Changing an antibody against a Streptomyces isomerase

The starting design is an antibody Fv, a pair of heavy and light variable domains, set against a largely helical patch of a Streptomyces isomerase. All structures and binding effects here are model predictions, and none is an experimental finding.

Target: MPLITVDHSAGLDERLDHDGLAGAVHQACVDKVAARIPACKTTFRSAGENVVGDGAEPVQVLHVEIALLAGRTEEAKAALAETVLGLLPAHIQDPAGVHLSVEVRDLDPAYRSAIA

Starting design: VH: EVQLQESGPSLVKPSQTLSLTCSVTGDSITGGDWSWIRKFPGNKLEYMGYINYRGSTNYHPSLKSRISITRDTSKNQHYLQLSSVTTEDTATYYCANEFLSYWGEGTLVTVSA VL: DIVLTQSPATLSVTPGDSVSLSCRASQSVGYFLHWYQQKSHESPRLLIKYALISESGIPSRFSGSGSGTDFTLSINSVETEDFGMYFCQQSQSRPLTFGGGTKLEIK

A model of the two together, with the target as the first chain:
Amino acid sequence: MPLITVDHSAGLDERLDHDGLAGAVHQACVDKVAARIPACKTTFRSAGENVVGDGAEPVQVLHVEIALLAGRTEEAKAALAETVLGLLPAHIQDPAGVHLSVEVRDLDPAYRSAIA
Amino acid sequence: EVQLQESGPSLVKPSQTLSLTCSVTGDSITGGDWSWIRKFPGNKLEYMGYINYRGSTNYHPSLKSRISITRDTSKNQHYLQLSSVTTEDTATYYCANEFLSYWGEGTLVTVSA
Amino acid sequence: DIVLTQSPATLSVTPGDSVSLSCRASQSVGYFLHWYQQKSHESPRLLIKYALISESGIPSRFSGSGSGTDFTLSINSVETEDFGMYFCQQSQSRPLTFGGGTKLEIK
């Protein structure tokens, strides 16, 4: 059940290909950690304010968190993170200078989900 | 930290099979894809192929009839076999991870009568 | 196969100079272009991945730019340890291919 969150600077609001990015990340989860497309969920969050370093220059940031059910090896999670990092520039207009990061983590064993 | 080390014979006769081992430490080979690359005299690099985390392979088309990449997950090793070698196969052989961000030290294999 | 053409073949410079190395792809590789350094008797070292992103631990004087078919590796203020071979590599299409290299040497 990959839960994917894309947290980014508001300066990227008009520069992101939301559908293309989410689709590429969902496919990476299938390819790298045997996820199923219907189980992949991506939420985009636009930050109203961000500060990078000493705040001297406006820097745009984008961070992807991918939460998985536990049980994958560290190498599989690292491969997923690296694969997703490589996908990001193509889904951002003018990506040079954007600070990019990806984290893969395990969901808490108490995690529950349903469709209402 | 992931570390890779190639081993095998440094001299192979024409028409024989070149066989190399890549030993991986610091992580399991079942979590990623693993590659072989060679560098010819004259600094030409060639990507030879990979074995993925499920054990499936993909090979450079020019090598497809002669190459085999396999693995032994219990030893955390993967292997290169290149059959029917000629002097044109003389090169330094490297193993690397999927992203080519971790490389072994390389091993020179000379094909000579 | 995607052919990567690197230029110049050799670049002779004095430490402290700033230089640019070119890699041109025979068809678009998007951002799937990577730069490696290889010094004598060493294995290749990844410098820049996905055209723009520095690998962890790479000095900030190295930077990458470009997309599609035209790519540049820039070295601001070359240091003596920077002399060696530089290769580009594409990962957009199989088979993965490398450029022919640029030799950075002391003038």
């Amino acid at each position: 059940m990959p839960l994917i969150t894309v947290d980014h600077s508001a300066g990227l609001d008009e520069r992101l290909d939301h559908d293309g990015l989410a689709g590429a990340v969902h496919q990476a989860c299938v390819d790298k950690v045997a996820a199923r497309i219907p189980a992949c969920k991506t939420t985009f969050r636009s930050a109203g304010e961000n500060v990078v370093g000493d705040g001297a220059e406006p820097v745009q940031v984008l961070h992807v968190e991918i939460a998985l059910l536990a049980g994958r090896t560290e190498e599989a999670k690292a491969a997923l993170a690296e694969t997703v990092l490589g996908l990001l520039p193509a889904h951002i207009q003018d990506p040079a200078g954007v600070h990019l990061s990806v984290e893969v983590r395990d969901l808490d064993p108490a995690y529950r989900s349903a469709i209402a | 930290e992931v570390q890779l080390q190639e081993s095998g014979p440094s001299l192979v006769k024409p028409s024989q099979t070149l066989s190399l081992t890549c030993s991986v430490t610091g992580d399991s080979i079942t979590g990623g894809d693993w590659s072989w690359i060679r560098k010819f005299p004259g600094n030409k690099l060639e990507y030879m192929g990979y074995i993925n985390y499920r054990g499936s392979t993909n090979y450079h088309p020019s090598l497809k009839s002669r190459i085999s990449i396999t693995r032994d997950t219990s030893k955390n090793q993967h292997y290169l076999q290149l059959s029917s070698v000629t002097t044109e196969d003389t090169a330094t052989y490297y193993c690397a991870n999927e992203f080519l961000s971790y490389w072994g030290e390389g091993t020179l294999v000379t094909v000579s009568a | 196969d995607i052919v990567l053409t690197q230029s110049p073949a050799t670049l002779s410079v004095t430490p402290g100079d700033s230089v640019s190395l070119s890699c041109r792809a025979s068809q678009s590789v998007g951002y799937f272009l990577h730069w490696y350094q290889q010094k004598s008797h060493e294995s290749p070292r990844l410098l820049i991945k996905y055209a723009l992103i520095s690998e962890s631990g790479i000095p900030s004087r190295f930077s990458g730019s470009g997309s599609g078919t035209d790519f540049t590796l820039s070295i601001n203020s070359v240091e003596t340890e920077d002399f060696g071979m530089y290769f580009c590599q594409q990962s957009q299409s199989r088979p993965l291919t490398f450029g022919g290299g640029t030799k950075l040497e002391i003038k």

Antibody residues carry H: for the heavy chain or L: for the light chain, and target residues have no prefix. Numbering runs sequentially along each chain and follows no antibody scheme.

On the heavy side, H:Asp27 lies against the like-charged Glu75, and H:Gly31 makes a backbone-to-backbone hydrogen bond with Ala76. H:Tyr53 hydrogen-bonds to the backbone of Asp31, H:Glu98 forms a salt bridge with Lys32, and H:Phe99 rests on Ala79 and Glu82. On the light side, L:Tyr31 covers Pro89, Ala90 and Pro95, and L:Lys49 forms a salt bridge with Glu82. L:Tyr50, L:Leu52 and L:Ile53 meet Gly86, Pro95 and Leu85, respectively.

Round 1. Is changing H:Gly31 to Lys and H:Trp34 to Arg predicted to strengthen or weaken binding?

Result: Predicted to weaken it greatly, so neither change is kept. In CDR-H1, the glycine bonds to Ala76 and the tryptophan only grazes Glu75. Positive charges might seem suited to that glutamate, but the variant has no reliable modelled pose. Tryptophan at this position usually supports the domain's core, so its loss may disturb the loop.

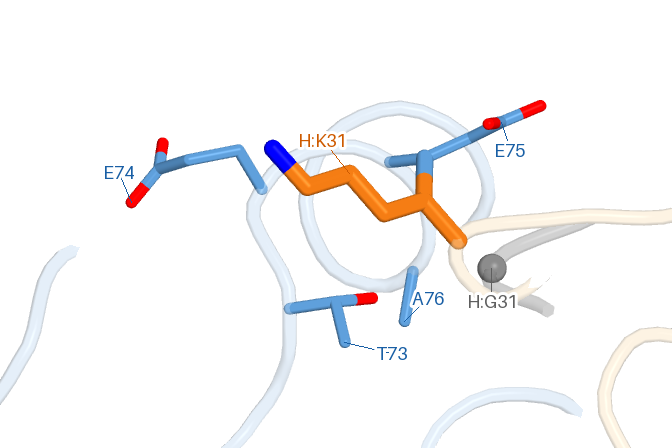
H:Gly31 to Lys near Thr73, Glu74, Glu75 and Ala76, with the old side chain gray, the new one orange and target residues blue. Throughout, dashed lines are the polar contacts of just the one model drawn; the text goes by what most predictions agree on, which may be fewer bonds.

Round 2. Which direction does predicted binding move with L:Tyr31 to Ile and L:Lys49 to His?

Result: Sharply downward, and the starting design stays. The CDR-L1 tyrosine offers a flat ring to Pro89, Ala90 and Pro95, while the framework lysine pairs with Glu82. Isoleucine has no ring, and histidine is shorter and mostly uncharged. Either loss could explain why the variant finds no convincing placement.

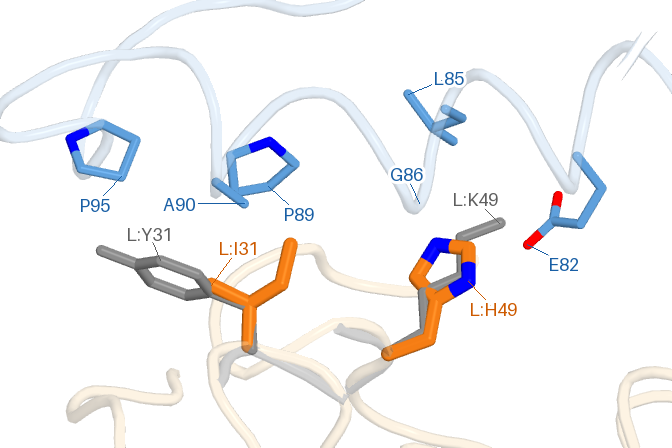
L:Tyr31 to Ile and L:Lys49 to His, overlaid on the earlier pose beside Glu82, Pro89, Ala90 and Pro95.

Round 3. With H:Gly32 to Val and L:Ile53 to Met, is the variant a poorer binder than the best design so far?

Result: No, it is predicted to be a better binder, and both changes carry forward. In CDR-H1, valine presses against Glu75, which glycine only brushed. In CDR-L2, the longer, flexible methionine keeps the contact with Leu85 and also reaches Pro89. The added packing plausibly outweighs the loss of the bond between H:Gly31 and Ala76, though neither change can be credited alone.

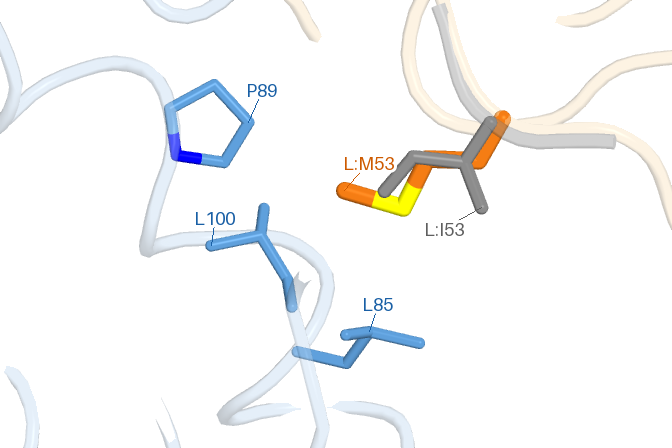
L:Ile53 to Met beside Leu85, Pro89 and Leu100.

Round 4. What do H:Gly31 to Ser and L:Phe32 to Gln do to binding?

Result: They strengthen predicted binding, and both are kept. Like glycine, the serine lightly touches Thr73 and Ala76, and it also skims Glu75. In CDR-L1, phenylalanine only grazes Gly86 and Leu87, whereas glutamine hydrogen-bonds to the Gly86 backbone. Glycine leaves its backbone accessible, which may suit an amide partner. H:Asp27 also loses contact with Glu75, possibly easing repulsion.

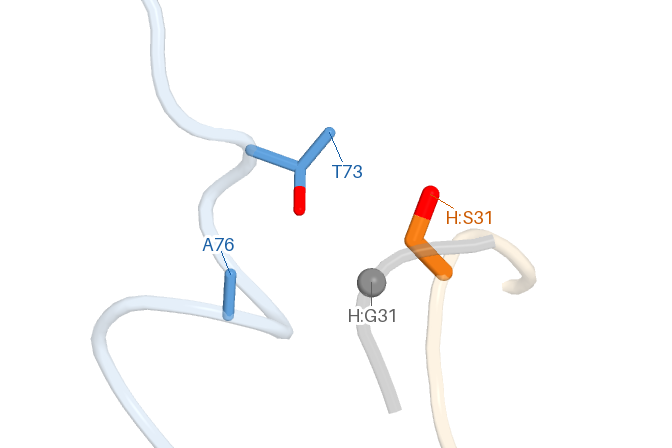
H:Gly31 to Ser beside Thr73 and Ala76.

Round 5. True or false: a variant with L:Tyr31 to Trp and L:Gln32 to Val would outperform the best design so far.

Result: False, it is predicted to fall far short and is set aside. Its position on the target is uncertain. Tryptophan is aromatic but may be too bulky for tyrosine's place against the prolines, and valine's side chain cannot hydrogen-bond to Gly86.

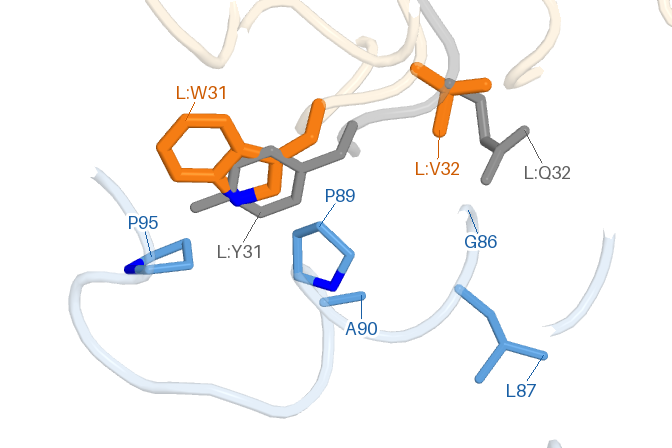
L:Tyr31 to Trp and L:Gln32 to Val near Gly86, Pro89, Ala90 and Pro95.

Round 6. Are L:Gln32 to Lys and L:Gln92 to Glu expected to strengthen or weaken binding?

Result: Expected to weaken it, so both glutamines stay. Lysine can donate hydrogen bonds, yet here it loses the bond to Gly86 and makes no lasting contact. L:92, in CDR-L3, has no stable contact with either side chain. The lost bond is the likelier cause, although the new negative charge could contribute.

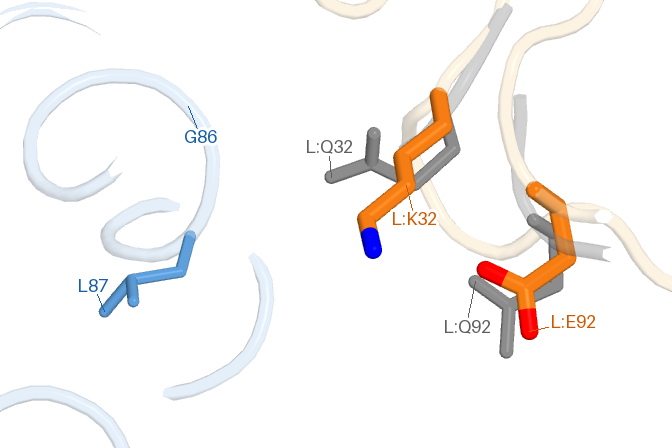
L:Gln32 to Lys and L:Gln92 to Glu, with Gly86 and Leu87.

Round 7. Which way does computed binding move with L:Lys49 to Val and L:Leu52 to Val?

Result: Steeply downward, and the pair is dropped. Valine cannot replace lysine's salt bridge with Glu82, and it may be too short to reach Pro95 as the CDR-L2 leucine does. No dependable pose emerges to tell these effects apart.

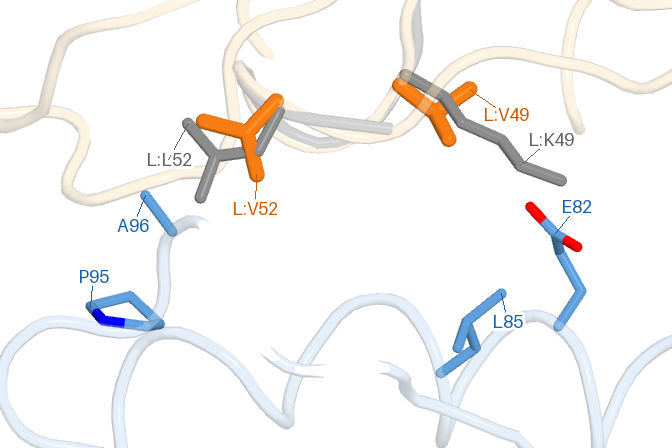
L:Lys49 to Val and L:Leu52 to Val, overlaid on the earlier pose near Glu82, Leu85, Pro95 and Ala96.

Round 8. Do L:Tyr31 to Arg and L:Gln32 to Leu make a poorer binder than the best design so far?

Result: Yes, a much poorer one by prediction, and neither is kept. The model cannot place this variant with confidence. Arginine brings a charge to tyrosine's nonpolar patch, which offers it no partner, and leucine lacks the amide that bonds to Gly86.

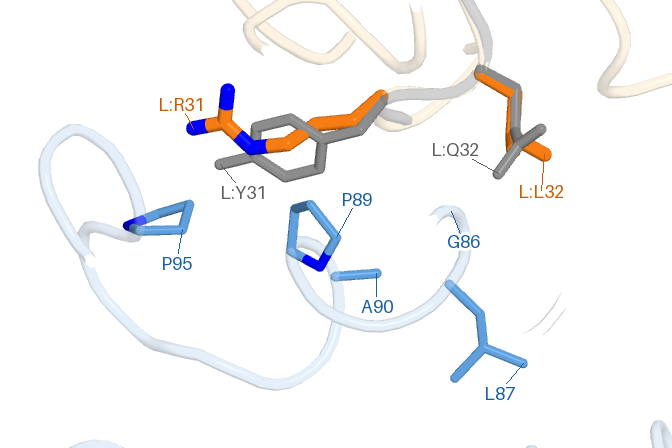
L:Tyr31 to Arg and L:Gln32 to Leu, overlaid on the earlier pose near Gly86, Pro89, Ala90 and Pro95.

Round 9. What do H:Ser31 to Gly and L:Leu52 to Phe do to binding?

Result: Nothing notable; predicted binding holds about steady, and the best design so far is unchanged. Glycine gives up serine's faint contacts with Thr73 and Glu75 and still brushes Ala76. Phenylalanine keeps leucine's contact with Pro95 and adds Pro89 and Ala96. A gain may cancel a loss, or both changes may matter little.

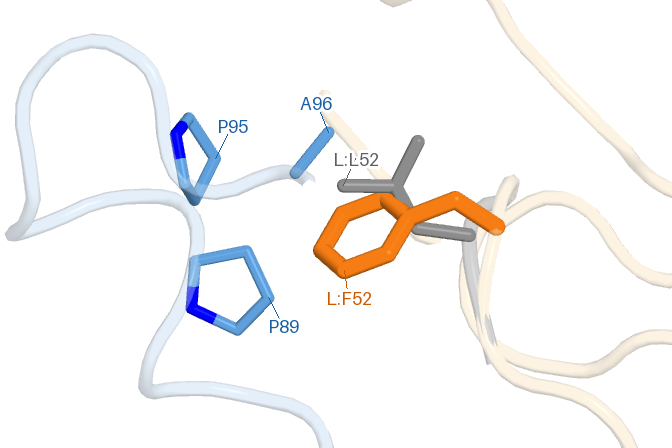
L:Leu52 to Phe beside Pro89, Pro95 and Ala96.

Round 10. True or false: L:Tyr31 to Lys with L:Tyr50 to Arg would outperform the best design so far.

Result: False, it is predicted to underperform badly, so both tyrosines remain. One ring lies over Pro89, Ala90 and Pro95, and the other over Gly86. Long, charged side chains probably match this uncharged surface poorly, and the variant settles into no clear pose.

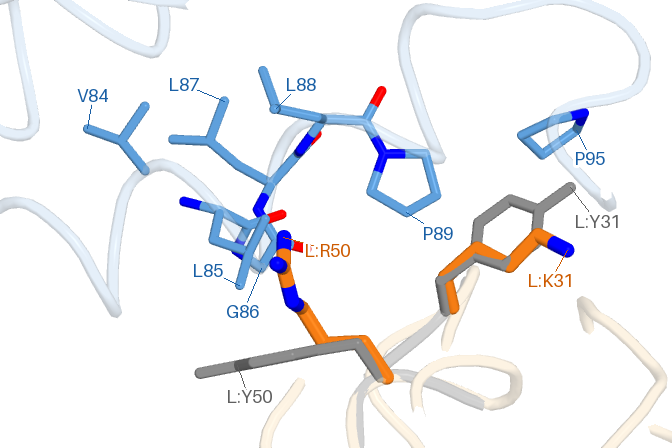
L:Tyr31 to Lys and L:Tyr50 to Arg, overlaid on the earlier pose near Leu85, Gly86, Pro89 and Pro95.

Round 11. Is changing H:Tyr53 to Ala and L:Tyr31 to Met predicted to strengthen or weaken binding?

Result: Predicted to weaken it greatly, and the changes are discarded. The variant's placement is unreliable. H:Tyr53, in CDR-H2, only grazes Lys32 in the best design so far, so suspicion falls more on the loss of L:Tyr31 from the prolines. Methionine is nonpolar, which hints that this patch also needs the right shape.

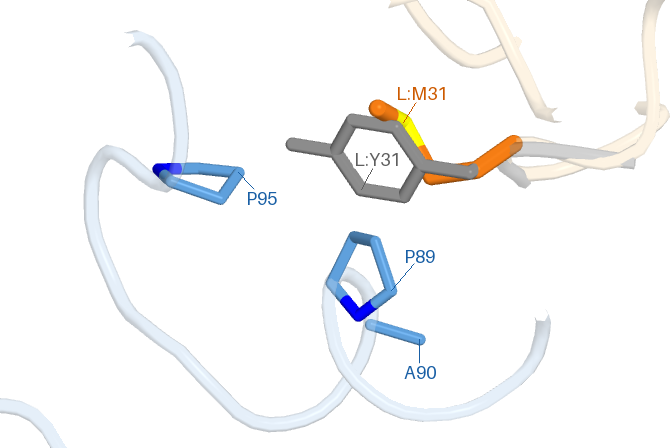
L:Tyr31 to Met beside Pro89, Ala90 and Pro95.

Round 12. Which direction does modelled binding move with L:Tyr50 to His and L:Met53 to Ile?

Result: Downward, so tyrosine and methionine stay. Histidine still rests on Gly86, though with a smaller, more polar ring. Isoleucine holds Leu85 but loses Pro89. This agrees with round 3 in suggesting that methionine's reach helps, but the histidine may share the blame.

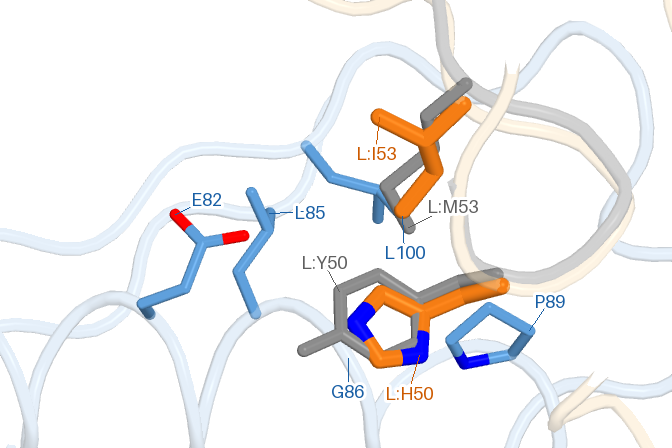
L:Tyr50 to His and L:Met53 to Ile near Leu85, Gly86 and Pro89.

Round 13. With L:Tyr31 to Lys and L:Gln32 to Arg, is the variant a poorer binder than the best design so far?

Result: Yes, it is predicted to be far poorer and is not kept. Adjacent positive charges replace the ring on the prolines and the amide at Gly86. That stretch of target has no acidic side chain to receive them, which may be why no trustworthy pose appears.

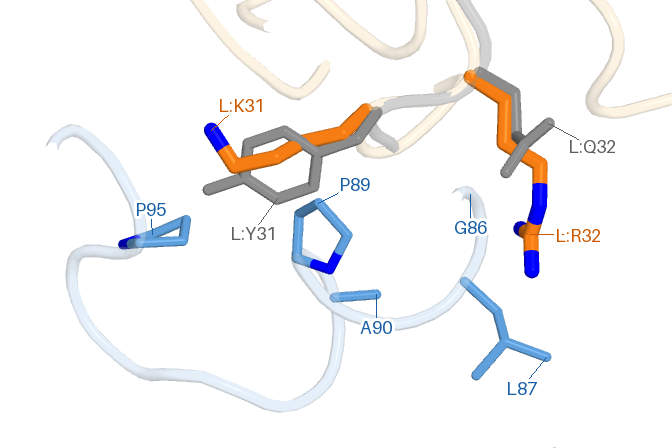
L:Tyr31 to Lys and L:Gln32 to Arg, overlaid on the earlier pose near Gly86, Pro89, Ala90 and Pro95.

Round 14. What do L:Tyr31 to Ile and L:Gln32 to Leu do to binding?

Result: They weaken predicted binding severely, and both are dropped. These side chains are nonpolar, but they supply neither a flat face for the prolines nor a hydrogen bond for Gly86. The pose is again uncertain, suggesting that hydrophobicity alone is not enough here.

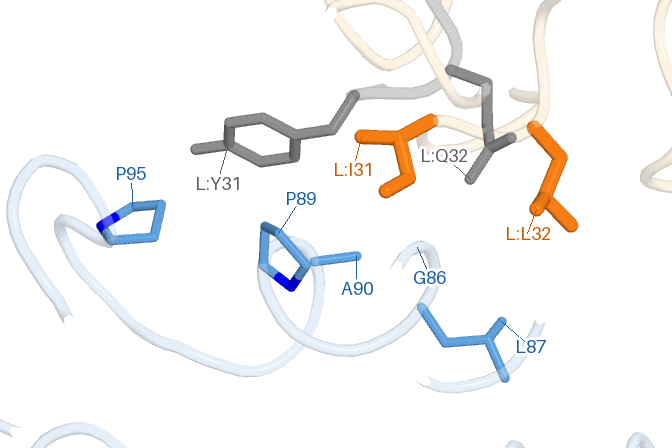
L:Tyr31 to Ile and L:Gln32 to Leu near Gly86, Pro89, Ala90 and Pro95.

Round 15. True or false: H:Asn52 to Ser with L:Arg94 to Gln would outperform the best design so far.

Result: True, it is predicted to outperform it, and both changes are kept. Neither position, in CDR-H2 and CDR-L3, has a stable target contact before or after, so direct contacts do not explain the gain. Nearby, H:Tyr53 regains its hydrogen bond to the Asp31 backbone, perhaps through a shift in its loop. H:Asp27 also returns to Glu75, so that like-charge contact appears tolerable.

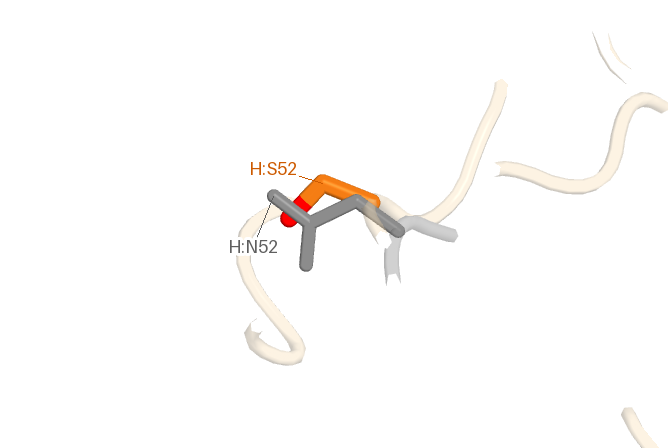
H:Asn52 to Ser, with no target residue close enough to be drawn.

The round 15 design is the best overall, with a confidently modelled interface and far better predicted binding than the start. It carries H:Ser31, H:Val32, H:Ser52, L:Gln32, L:Met53 and L:Gln94. In this complex, H:Ser31 hydrogen-bonds to Thr73 and rests against Glu75.

Final design: VH: EVQLQESGPSLVKPSQTLSLTCSVTGDSITSVDWSWIRKFPGNKLEYMGYISYRGSTNYHPSLKSRISITRDTSKNQHYLQLSSVTTEDTATYYCANEFLSYWGEGTLVTVSA VL: DIVLTQSPATLSVTPGDSVSLSCRASQSVGYQLHWYQQKSHESPRLLIKYALMSESGIPSRFSGSGSGTDFTLSINSVETEDFGMYFCQQSQSQPLTFGGGTKLEIK

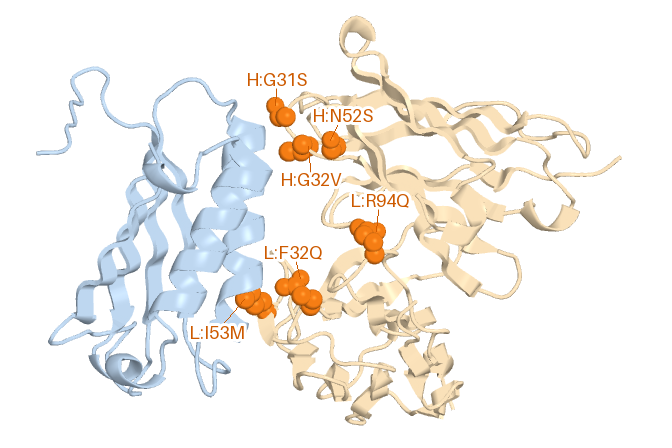
The whole final complex, with the target pale blue, the binder pale orange and side chains that differ from the start as orange spheres.

The predictions favor uncharged, well-shaped side chains over the surface from Leu85 to Pro95. Tyrosine at L:31 has the most consistent support, since every variant lacking it fares far worse, although each also carries a second change. Around it, the favored residues are glutamine at L:32 for the Gly86 backbone, tyrosine at L:50 over Gly86, and methionine at L:53 spanning Leu85 and Pro89. At L:52, leucine covers Pro95, and phenylalanine appears acceptable.

Charge is favored where it has a partner, as with L:Lys49 at Glu82 and H:Glu98 at Lys32. The heavy chain also offers a small polar residue at H:31, a tyrosine at H:53 bonding to Asp31, and H:Phe99 against Ala79 and Glu82, though H:98 and H:99 are never varied. The predictions argue against replacing L:Tyr31, giving up the Glu82 salt bridge, placing positive charges over Gly86 and the prolines, or combining lysine at H:31 with arginine at H:34.